The target is a methyltransferase domain-containing protein from Streptomyces.

Target sequence: MNTETHTVETWNIYGAHQLARKLQLPELDRWDWGIPDTGPGIEALGDVKGLRVLDVGSGLGRHAAHLAALGAEVTAVDASPAQHQRALARYPDTPGLHLVCADAVAHLRDADPYDLIYSIGSMPYLNPDRLLPALANGLKPGGRLVFTALHTNSHGTGPSAEVTRRPEILRLPGTTEDHPVDMWVLTPQLWEGLLLQHGLTMDSVTAIDSPKPDNHLSYRLYAGRRPQHVPSGPRISAPPPPNTALGST

Starting binder sequence: NIDEIFEFLMSIDDREEALDELEDMLDTANEELEDAQDDGDDDDEIDEILRKIKELFDLEDFFIFHGNH

The two are predicted to dock like this:
């Protein structure tokens, strides 16, 4: 059984509640990476005008809409039908924004490659052994992958000691039941190892810590890329390994 | 004021009760927004209510995804 199935069901319950509530949220005015109003801004993505961009786990779509307004061609993919309905209701005809309800791996298999793939907090809910090869193949040579992932929860519980699925429970409003998700809560070293294993390199890691004094919540912002390595020429030998930022730091 | 709301909600032992309080606050703020829009209040007043809604929504997401409730 695919454990991501019950995680998607939990996100769908969350999305259905939010959809029914009809809450009027303001548009995104300052780019963030999952902890509100904290961390690097839009500069972490560079100039996005004219790029083909994928948002993985896009939810309501406010971040994707923000990039579309800056001139990117953004595809926003979310596996939850209820999250997709929320996005459609909010952005029914937004130039440069393409909303897709699909498993991200399946979408990437069939899509033309992207200049930039980003994800805000959603990567830990997806099995990296499925997702990372799809991301690597779904990026153009030289394309970038930029994402945030949970590192330390609000209680101070840090990442797992190895690449492993960690069962977690969400407490959703409007229900009395606990709702399961699976997460991969990993150190920067484990994320870098996974990227390298799948042909991606890591350019940087940035800590994003909650600004609240008694709150341990911390994310990491990872910037990586698919190398522009294209073997050609007169010698018949194995291509050299990518020579960028192998994780000594 | 949002810090006081956070401390209040953290003091509630029952997870379901804390989330119910948050939902009530969000419902109240959304009614305030609808009333301000219907009354033709100025943009500054509407923006203040929207900021309150954003803060409460962000706090609810914190309790759902990252909190101890």
């Amino acid at each position: 059984m695919n454990t991501e199935t019950h995680t998607v069901e939990t996100w769908n319950i969350y999305g259905a509640h939010q959809l029914a509530r009809k809450l009027q949220l303001p548009e995104l005015d300052r780019w963030d990476w999952g902890i509100p109003d904290t961390g690097p801004g839009i500069e972490a993505l560079g100039d996005v005008k004219g790029l083909r961009v994928l948002d993985v786990g896009s939810g309501l779509g406010r971040h994707a809409a923000h990039l579309a307004a800056l001139g990117a061609e953004v595809t926003a993919v979310d596996a939850s039908p209820a999250q997709h309905q929320r996005a459609l209701a909010r952005y029914p005809d937004t130039p440069g924004l393409h909303l897709v309800c699909a498993d991200a791996v399946a979408h990437l298999r069939d899509a033309d490659p992207y200049d930039l793939i980003y994800s805000i907090g959603s990567m830990p809910y997806l099995n990296p052994d499925r997702l990372l090869p799809a991301l690597a193949n779904g990026l153009k040579p030289g394309g970038r992958l930029v994402f945030t992932a949970l590192h330390t929860n609000s209680h101070g519980t840090g990442p797992s000691a190895e690449v492993t699925r960690r069962p977690e429970i969400l407490r959703l409003p409007g229900t009395t039941e606990d709702h399961p998700v699976d997460m991969w809560v990993l150190t920067p070293q484990l994320w870098e190892g996974l990227l390298l294993q799948h042909g991606l390199t890591m350019d940087s890691v940035t800590a994003i810590d909650s600004p609240k004094p008694d709150n341990h919540l911390s994310y990491r912002l990872y910037a990586g890329r698919r190398p522009q390595h294209v073997p050609s020429g007169p010698r018949i030998s194995a291509p050299p390994p990518p020579n960028t930022a192998l994780g000594s730091t | 004021n949002i810090d006081e709301i956070f401390e209040f909600l953290m003091s509630i032992d029952d997870r379901e009760e804390a989330l119910d309080e948050l939902e009530d606050m969000l419902d109240t703020a959304n009614e305030e927004l609808e009333d301000a829009q219907d009354d033709g209040d100025d943009d500054d007043e509407i923006d203040e209510i929207l900021r309150k809604i954003k803060e409460l929504f962000d706090l609810e997401d914190f309790f759902i995804f990252h909190g101890n409730h």

All structures and effects described here are model predictions, and none has been tested in an experiment.

## Round 1

The first round made four binder mutations: Arg15 to Leu, Leu19 to Ile, Glu23 to Lys and Phe57 to Ile. Together they were expected to reduce affinity sharply, and the starting design remained the current lead.

The variant had no reliable placement. Originally, the binder's second helix rested Arg15 and Leu19 on the target's Arg171, while Glu23 formed a salt bridge with target Arg21. On the third helix, Phe57 covered the target's Leu23 and Leu25. Charge reversal beside an arginine and a smaller hydrophobic side chain were both plausible costs.

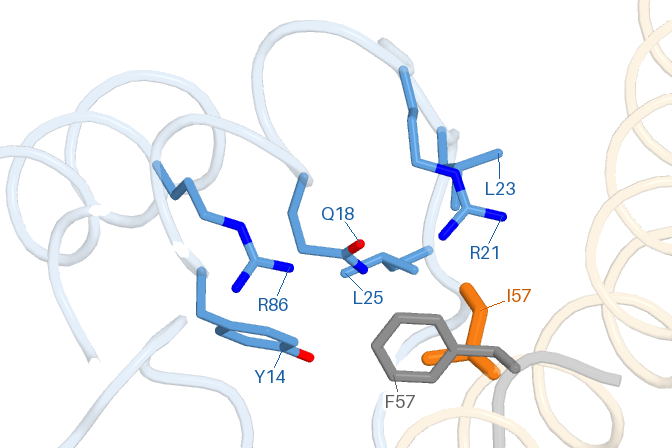
Binder Phe57 to Ile near target Leu23 and Leu25, with the old side chain gray, the new one orange and target residues blue. Here and below, any dashes link polar atoms that lie close in one sampled model; some don't hold up in repeat predictions, and the text doesn't count them.

## Round 2

Next came Glu23 to Gly and Asn68 to Pro, which were expected to leave affinity about the same. Neither was kept.

Glycine gave up the salt bridge to the target's Arg21, while the binder's Ile64 gained a backbone hydrogen bond with target Arg171, perhaps compensating. In the binder's tail, proline only grazed target His155, as asparagine had.

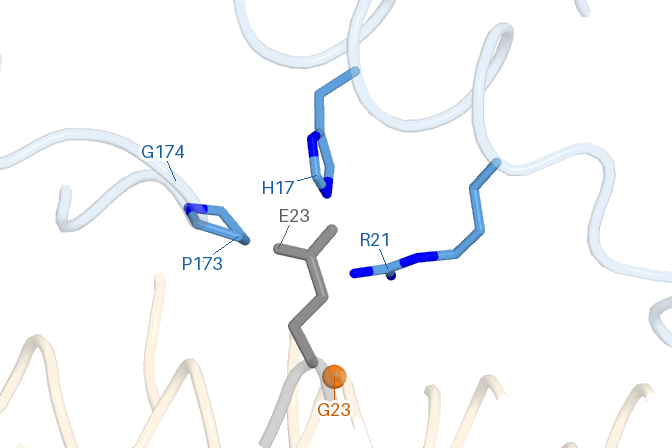
Binder Glu23 to Gly, with target His17, Arg21 and Pro173.

## Round 3

With Glu16 to Tyr and Glu23 to Tyr, no real change in affinity was expected, so the current lead stood.

Glu16 had lain against the target's Thr176. The larger tyrosine spread along that loop and hydrogen-bonded to Glu177 and Asp178. Tyr23 traded its predecessor's salt bridge for packing on the target's Gln18, Arg21 and Pro173. But the binder shifted, its Glu60 lost target Arg21, and its Asp61 lost target Tyr14. Gains and losses apparently balanced.

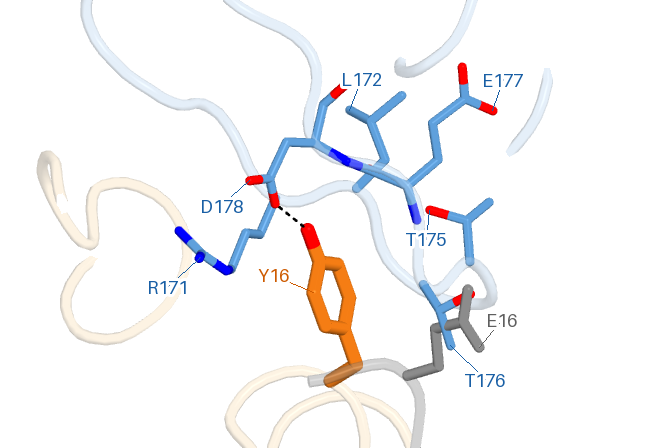
Binder Glu16 to Tyr, with target Arg171, Thr176, Glu177 and Asp178.

## Round 4

Arg15 to Leu, Leu19 to His, Glu34 to Gln and Glu60 to Ser were together expected to reduce affinity, and were dropped.

Leu15 moved from the target's Arg171 to its His155, His19 stayed on Arg171, and position 34 remained peripheral. Short, neutral Ser60 could not reproduce the salt bridge to target Arg21. The binder's Glu16 also came close to the like-charged target Asp178. Either electrostatic change may have contributed.

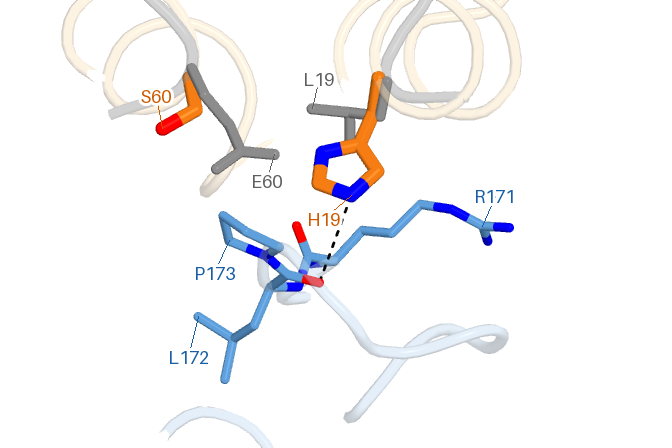
Binder Leu19 to His and Glu60 to Ser near target Arg171 and Pro173, with the old binder laid onto the new pose.

## Round 5

This round combined Phe6 to Tyr, Ser11 to Lys, Asp61 to Asn and Asn68 to Pro. The set was expected to enhance affinity and became the current lead.

The contacts did little to explain why. On the first helix, Tyr6 lay against the target's Lys212 as phenylalanine had, and position 11 still made no lasting contact. Asn61 preserved the hydrogen bond to target Tyr14, and Pro68 only brushed the surface. The mutations made the binder less negative and may have stiffened its tail, but none could be credited alone.

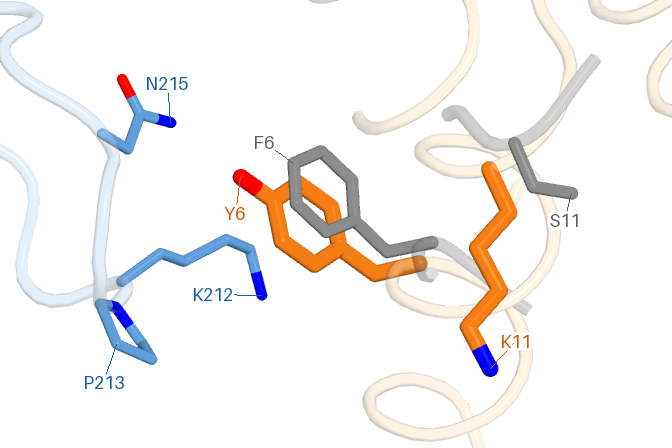
Binder Phe6 to Tyr and Ser11 to Lys, with target Lys212, Pro213 and Asn215.

## Round 6

A reduction in affinity was expected from Asn61 to Asp with Phe65 to Val, and the pair was discarded.

Phe65, near the end of the third helix, had nestled against the target's Trp11, Tyr14 and Leu170. Valine reached only Leu170. Asp61 kept the hydrogen bond to Tyr14, so lost aromatic packing seemed the likelier cause, although the restored charge could also have mattered.

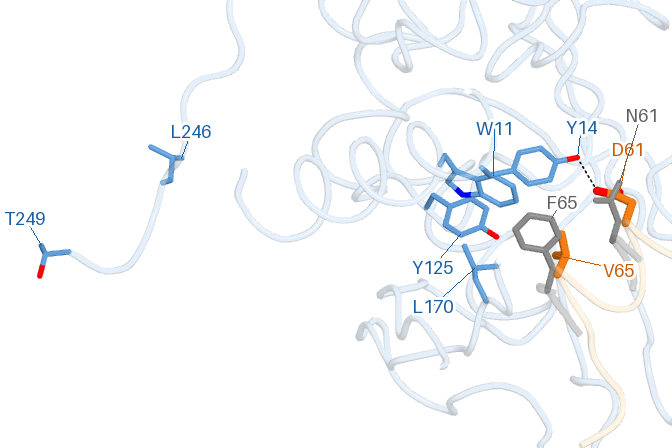
Binder Phe65 to Val and Asn61 to Asp, with target Trp11, Tyr14 and Leu170.

## Round 7

Glu23 to Asp, Leu33 to Arg, Phe65 to Met and Pro68 to Asn were expected to reduce affinity greatly. The current lead stayed.

No dependable complex emerged. In the current lead, Glu23 reached the target's His17 and Arg21, Leu33 leaned on its Gln24, and Phe65 met its aromatic patch, with Pro68 at the fringe. A shorter acid, an added charge and a missing ring could each have disturbed that fit.

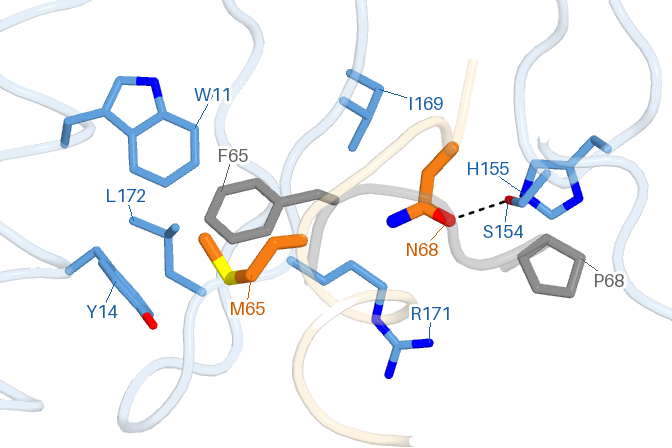
Binder Phe65 to Met and Pro68 to Asn, with target Trp11, Tyr14, Ser154 and His155.

## Round 8

For Glu23 to Ser with Leu33 to Gln, a steep reduction in affinity was expected, and neither went forward.

The model could not settle on a position for this binder. Serine lacked glutamate's charge and reach toward the target's His17 and Arg21, and glutamine put a polar group where leucine had met target Gln24. Since Gly23 and Tyr23 had been tolerated in other combinations, suspicion fell on losing Leu33, though that remained an inference.

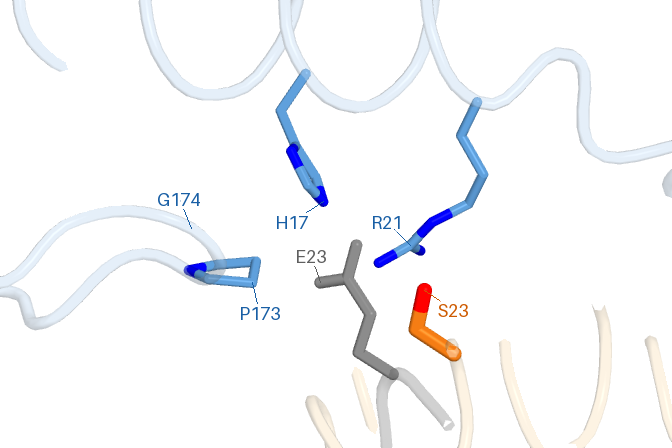
Binder Glu23 to Ser near target His17 and Arg21, with the variant laid onto the earlier design's pose.

## Round 9

The mutations Leu26 to Val and Ile53 to Glu were expected to reduce affinity and were set aside.

Both original side chains, from neighboring helices, had pressed on the target's Leu23. Val26 still did, but Glu53 lay against target Leu25 instead. A carboxylate beside these leucines was probably a poor substitute for hydrocarbon. The binder's Ile64 also lost its packing on target Tyr14.

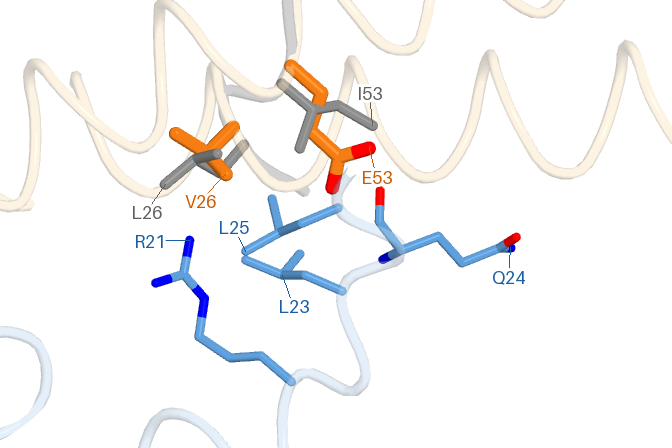
Binder Ile53 to Glu and Leu26 to Val, with target Leu23, Gln24 and Leu25.

## Round 10

Here the mutations were Asp3 to Gln, Tyr6 to Phe, Glu23 to Met and Lys54 to Gln. Affinity was expected to fall, leaving the current lead in place.

Each removed charge cost a salt bridge. Gln3 merely hydrogen-bonded to the target's Lys212, Met23 left its Arg21 for Pro173, and Gln54 exchanged its Asp37 for a hydrogen bond to its Arg62. Phe6 lost steady contact too. The neutral replacements apparently could not make up the combined loss.

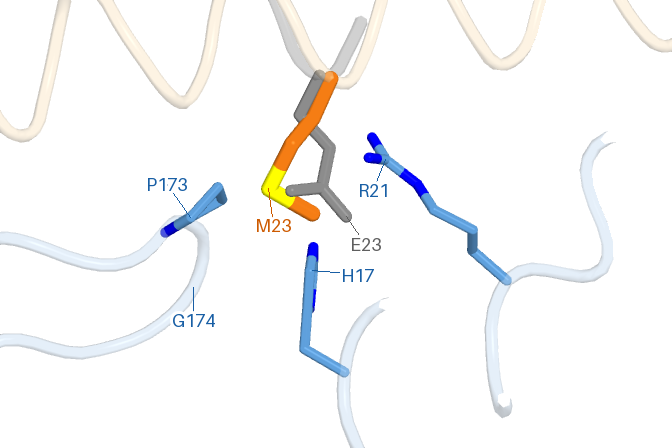
Binder Glu23 to Met, with target His17, Arg21 and Pro173.

## Round 11

Gln37 to Leu, Ile53 to Asn, Ile64 to Tyr and His66 to Tyr were collectively expected to reduce affinity, and none was retained.

Leu37 could not hydrogen-bond to the target's Gln24. Asn53 bonded to that residue's backbone but gave up packing on target Leu23. Tyr64 left the target's Tyr14 for the stretch from Arg171 to Pro173. Tyr66 kept histidine's hydrogen bond to target Tyr219, but its backbone bond moved from Ser154 to Asn215. The bigger rings may have fitted this region less well.

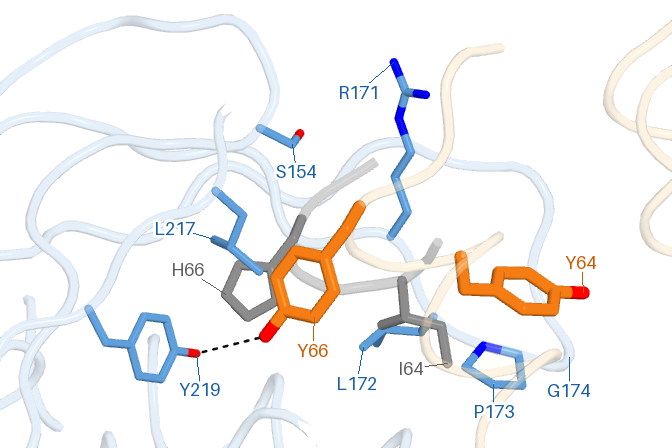
Binder His66 to Tyr and Ile64 to Tyr, with target Ser154, Pro173, Leu217 and Tyr219.

## Round 12

Lower affinity was expected for Ile64 to Glu with Phe65 to His, so the current lead held.

The original pair had covered the target's Trp11, Tyr14, Leu170 and Pro173. Glu64 instead lay on target Leu172, and His65 hydrogen-bonded to the backbone of target Ile169. The binder shifted, and its Asn61 lost the bond to Tyr14. This largely nonpolar surface seemed ill suited to polar partners.

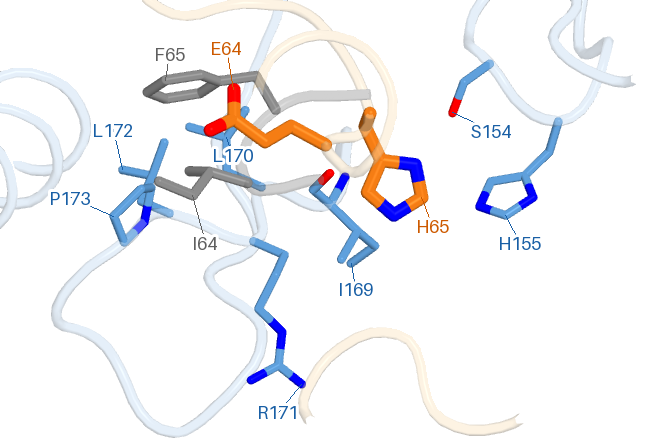
Binder Phe65 to His and Ile64 to Glu, with target Ile169, Leu170, Leu172 and Pro173.

## Round 13

Tyr6 to Asp, paired with Leu19 to Met, was expected to reduce affinity. Both were dropped.

Asp6 replaced ring packing on the target's Lys212 with a salt bridge, but the binder's Asp3 lost its own bridge to that lysine. The new acid thus seemed only to take over an existing job. Met19 moved from target Arg171 to Pro173, and the binder's Glu16 came off target Thr176.

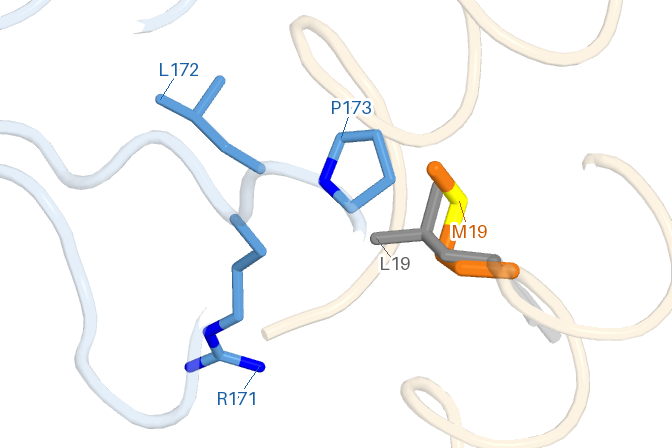
Binder Leu19 to Met, with target Arg171, Leu172 and Pro173.

## Round 14

Taken together, Tyr6 to Leu, Glu23 to Arg, Leu33 to Phe and Phe57 to Trp were expected to reduce affinity severely, and were not adopted.

Without a trustworthy structure, only the old contacts offered clues. Arg23 may have repelled the target's Arg21, and Leu6 offered no ring to its Lys212. Bulkier side chains at binder positions 33 and 57 could have crowded the target loop from Leu23 to Leu25.

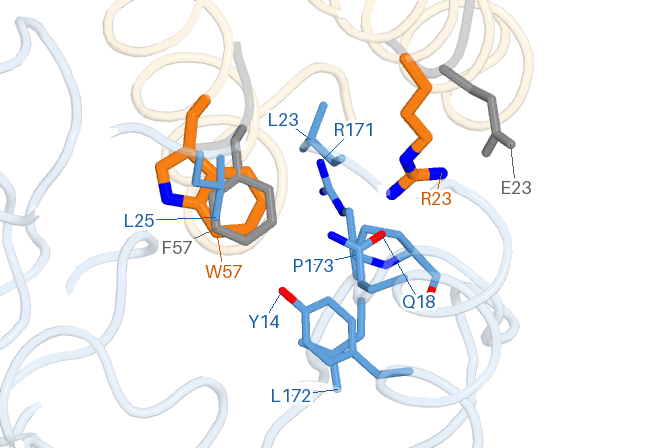
Binder Phe57 to Trp and Glu23 to Arg, with target Gln18, Leu23, Leu25 and Pro173.

## Round 15

A large reduction in affinity was expected from Glu60 to Met and Phe62 to Arg. The current lead was unchanged.

Met60 touched the target's Pro173 but lost the salt bridge to its Arg21. Phe62 had fitted against the target's Ser154, Asn215 and Leu217, whereas arginine only skimmed its similarly charged Lys212. The binder's hydrogen bonds to target Tyr14, Gln24 and Tyr219 also vanished, suggesting a loosening across the interface.

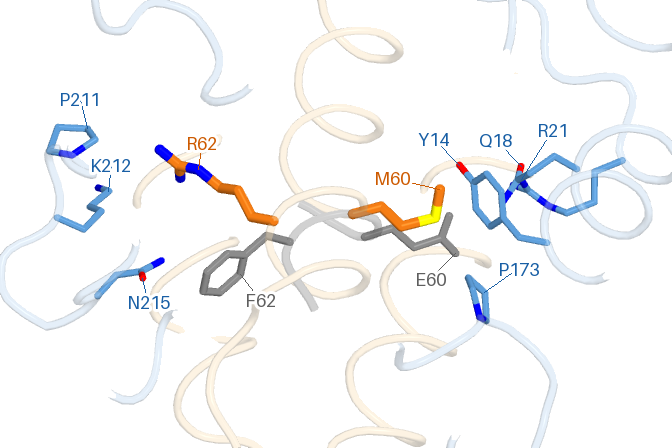
Binder Phe62 to Arg and Glu60 to Met, with target Arg21, Pro173, Lys212 and Asn215.

## Round 16

Glu16 to Thr, Asn30 to Phe, Phe57 to Leu and Asn61 to Ile were expected to reduce affinity as a group, and were left behind.

Thr16 gained a hydrogen bond to the target's Asp178, and Phe30 added packing on its Arg21. However, Leu57 held target Leu25 without Leu23, and Ile61 swapped the bond to target Tyr14 for contact with Leu217. The binder shifted, and its Leu26 also left target Leu23. Poorer coverage of that leucine may have outweighed the gains.

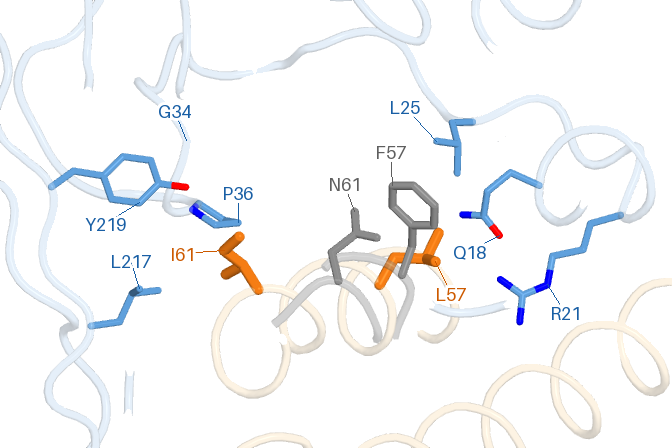
Binder Phe57 to Leu and Asn61 to Ile, with target Arg21, Leu25, Pro36 and Leu217.

## Round 17

Asn30 to Gln and Gly67 to Val were expected to enhance affinity, and this variant became the current lead.

Glutamine, a methylene longer than asparagine, kept the packing on the target's Leu23 and reached the backbone of its Gln24 with a hydrogen bond. Val67 had little contact itself, but the binder's neighboring His66 gained a backbone-to-backbone bond with target Ser154, and Pro68 settled on target Asn153. Longer reach and a less flexible tail could both have helped, despite Arg15 leaving target Arg171.

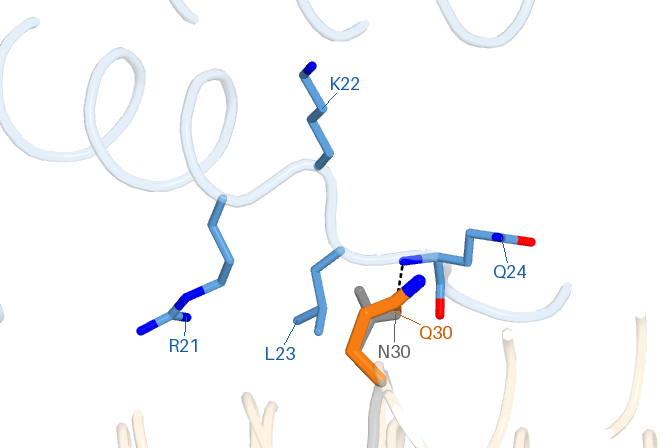
Binder Asn30 to Gln, with target Arg21, Leu23 and Gln24.

## Round 18

With Glu16 to Gln, Glu23 to Gly, Glu34 to Asp and Pro68 to Arg, affinity was expected to hold roughly steady, so the current lead was kept.

Gln16 traded a salt bridge with the target's Arg171 for hydrogen bonds to the nearby loop backbone. Gly23 lost the bridge to target Arg21 but bonded to it through its own backbone. Arg68 found a salt bridge with target Glu168, and position 34 stayed out of contact. These exchanges appeared to cancel.

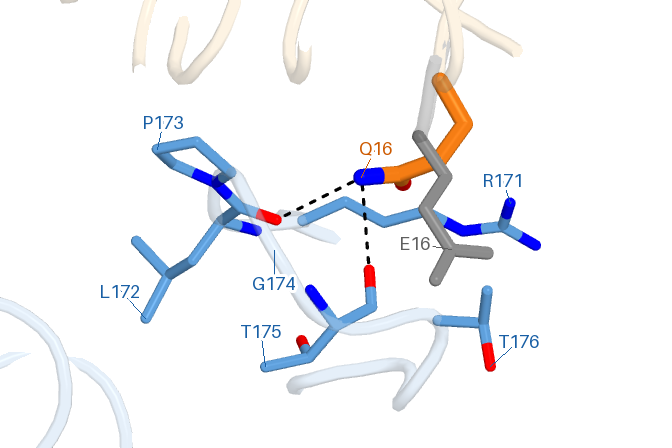
Binder Glu16 to Gln, with target Arg171, Leu172, Thr175 and Thr176.

## What the predictions favored

The best design came from round 17. It carried Phe6 to Tyr, Ser11 to Lys, Asn30 to Gln, Asp61 to Asn, Gly67 to Val and Asn68 to Pro. Its interface was modelled with confidence, and its predicted affinity was far above that of the start.

Final binder sequence: NIDEIYEFLMKIDDREEALDELEDMLDTAQEELEDAQDDGDDDDEIDEILRKIKELFDLENFFIFHVPH

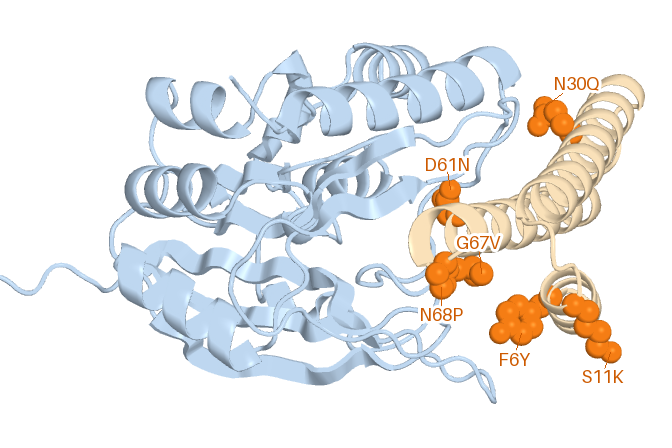
The whole final complex, with the target pale blue, the binder pale orange and side chains that differ from the start as orange spheres.

Because mutations always came in groups, each preference was an inference. The predictions favored hydrophobic coverage of two regions. Binder Phe62, Ile64 and Phe65 met the surface including the target's Trp11, Tyr14, Leu170 and Leu217. Binder Leu26, Leu33, Ile53 and Phe57 gripped the target loop from Leu23 to Leu25.

Around these, the predictions favored hydrogen bonds from binder Gln30 and Gln37 to target Gln24, Asn61 to target Tyr14, and His66 to target Ser154 and Tyr219. They also favored complementary charges: binder Glu60 facing target Arg21, Lys54 facing target Asp37, and Asp3, with the Tyr6 ring, facing target Lys212. Binder positions 16 and 68 were more forgiving, and position 23 sometimes tolerated glycine or tyrosine.

The changes to avoid, by these predictions, were a positive charge at binder position 23, removal of the acid at 60, replacement of Leu33 or Phe57, and smaller or more polar side chains in either hydrophobic region.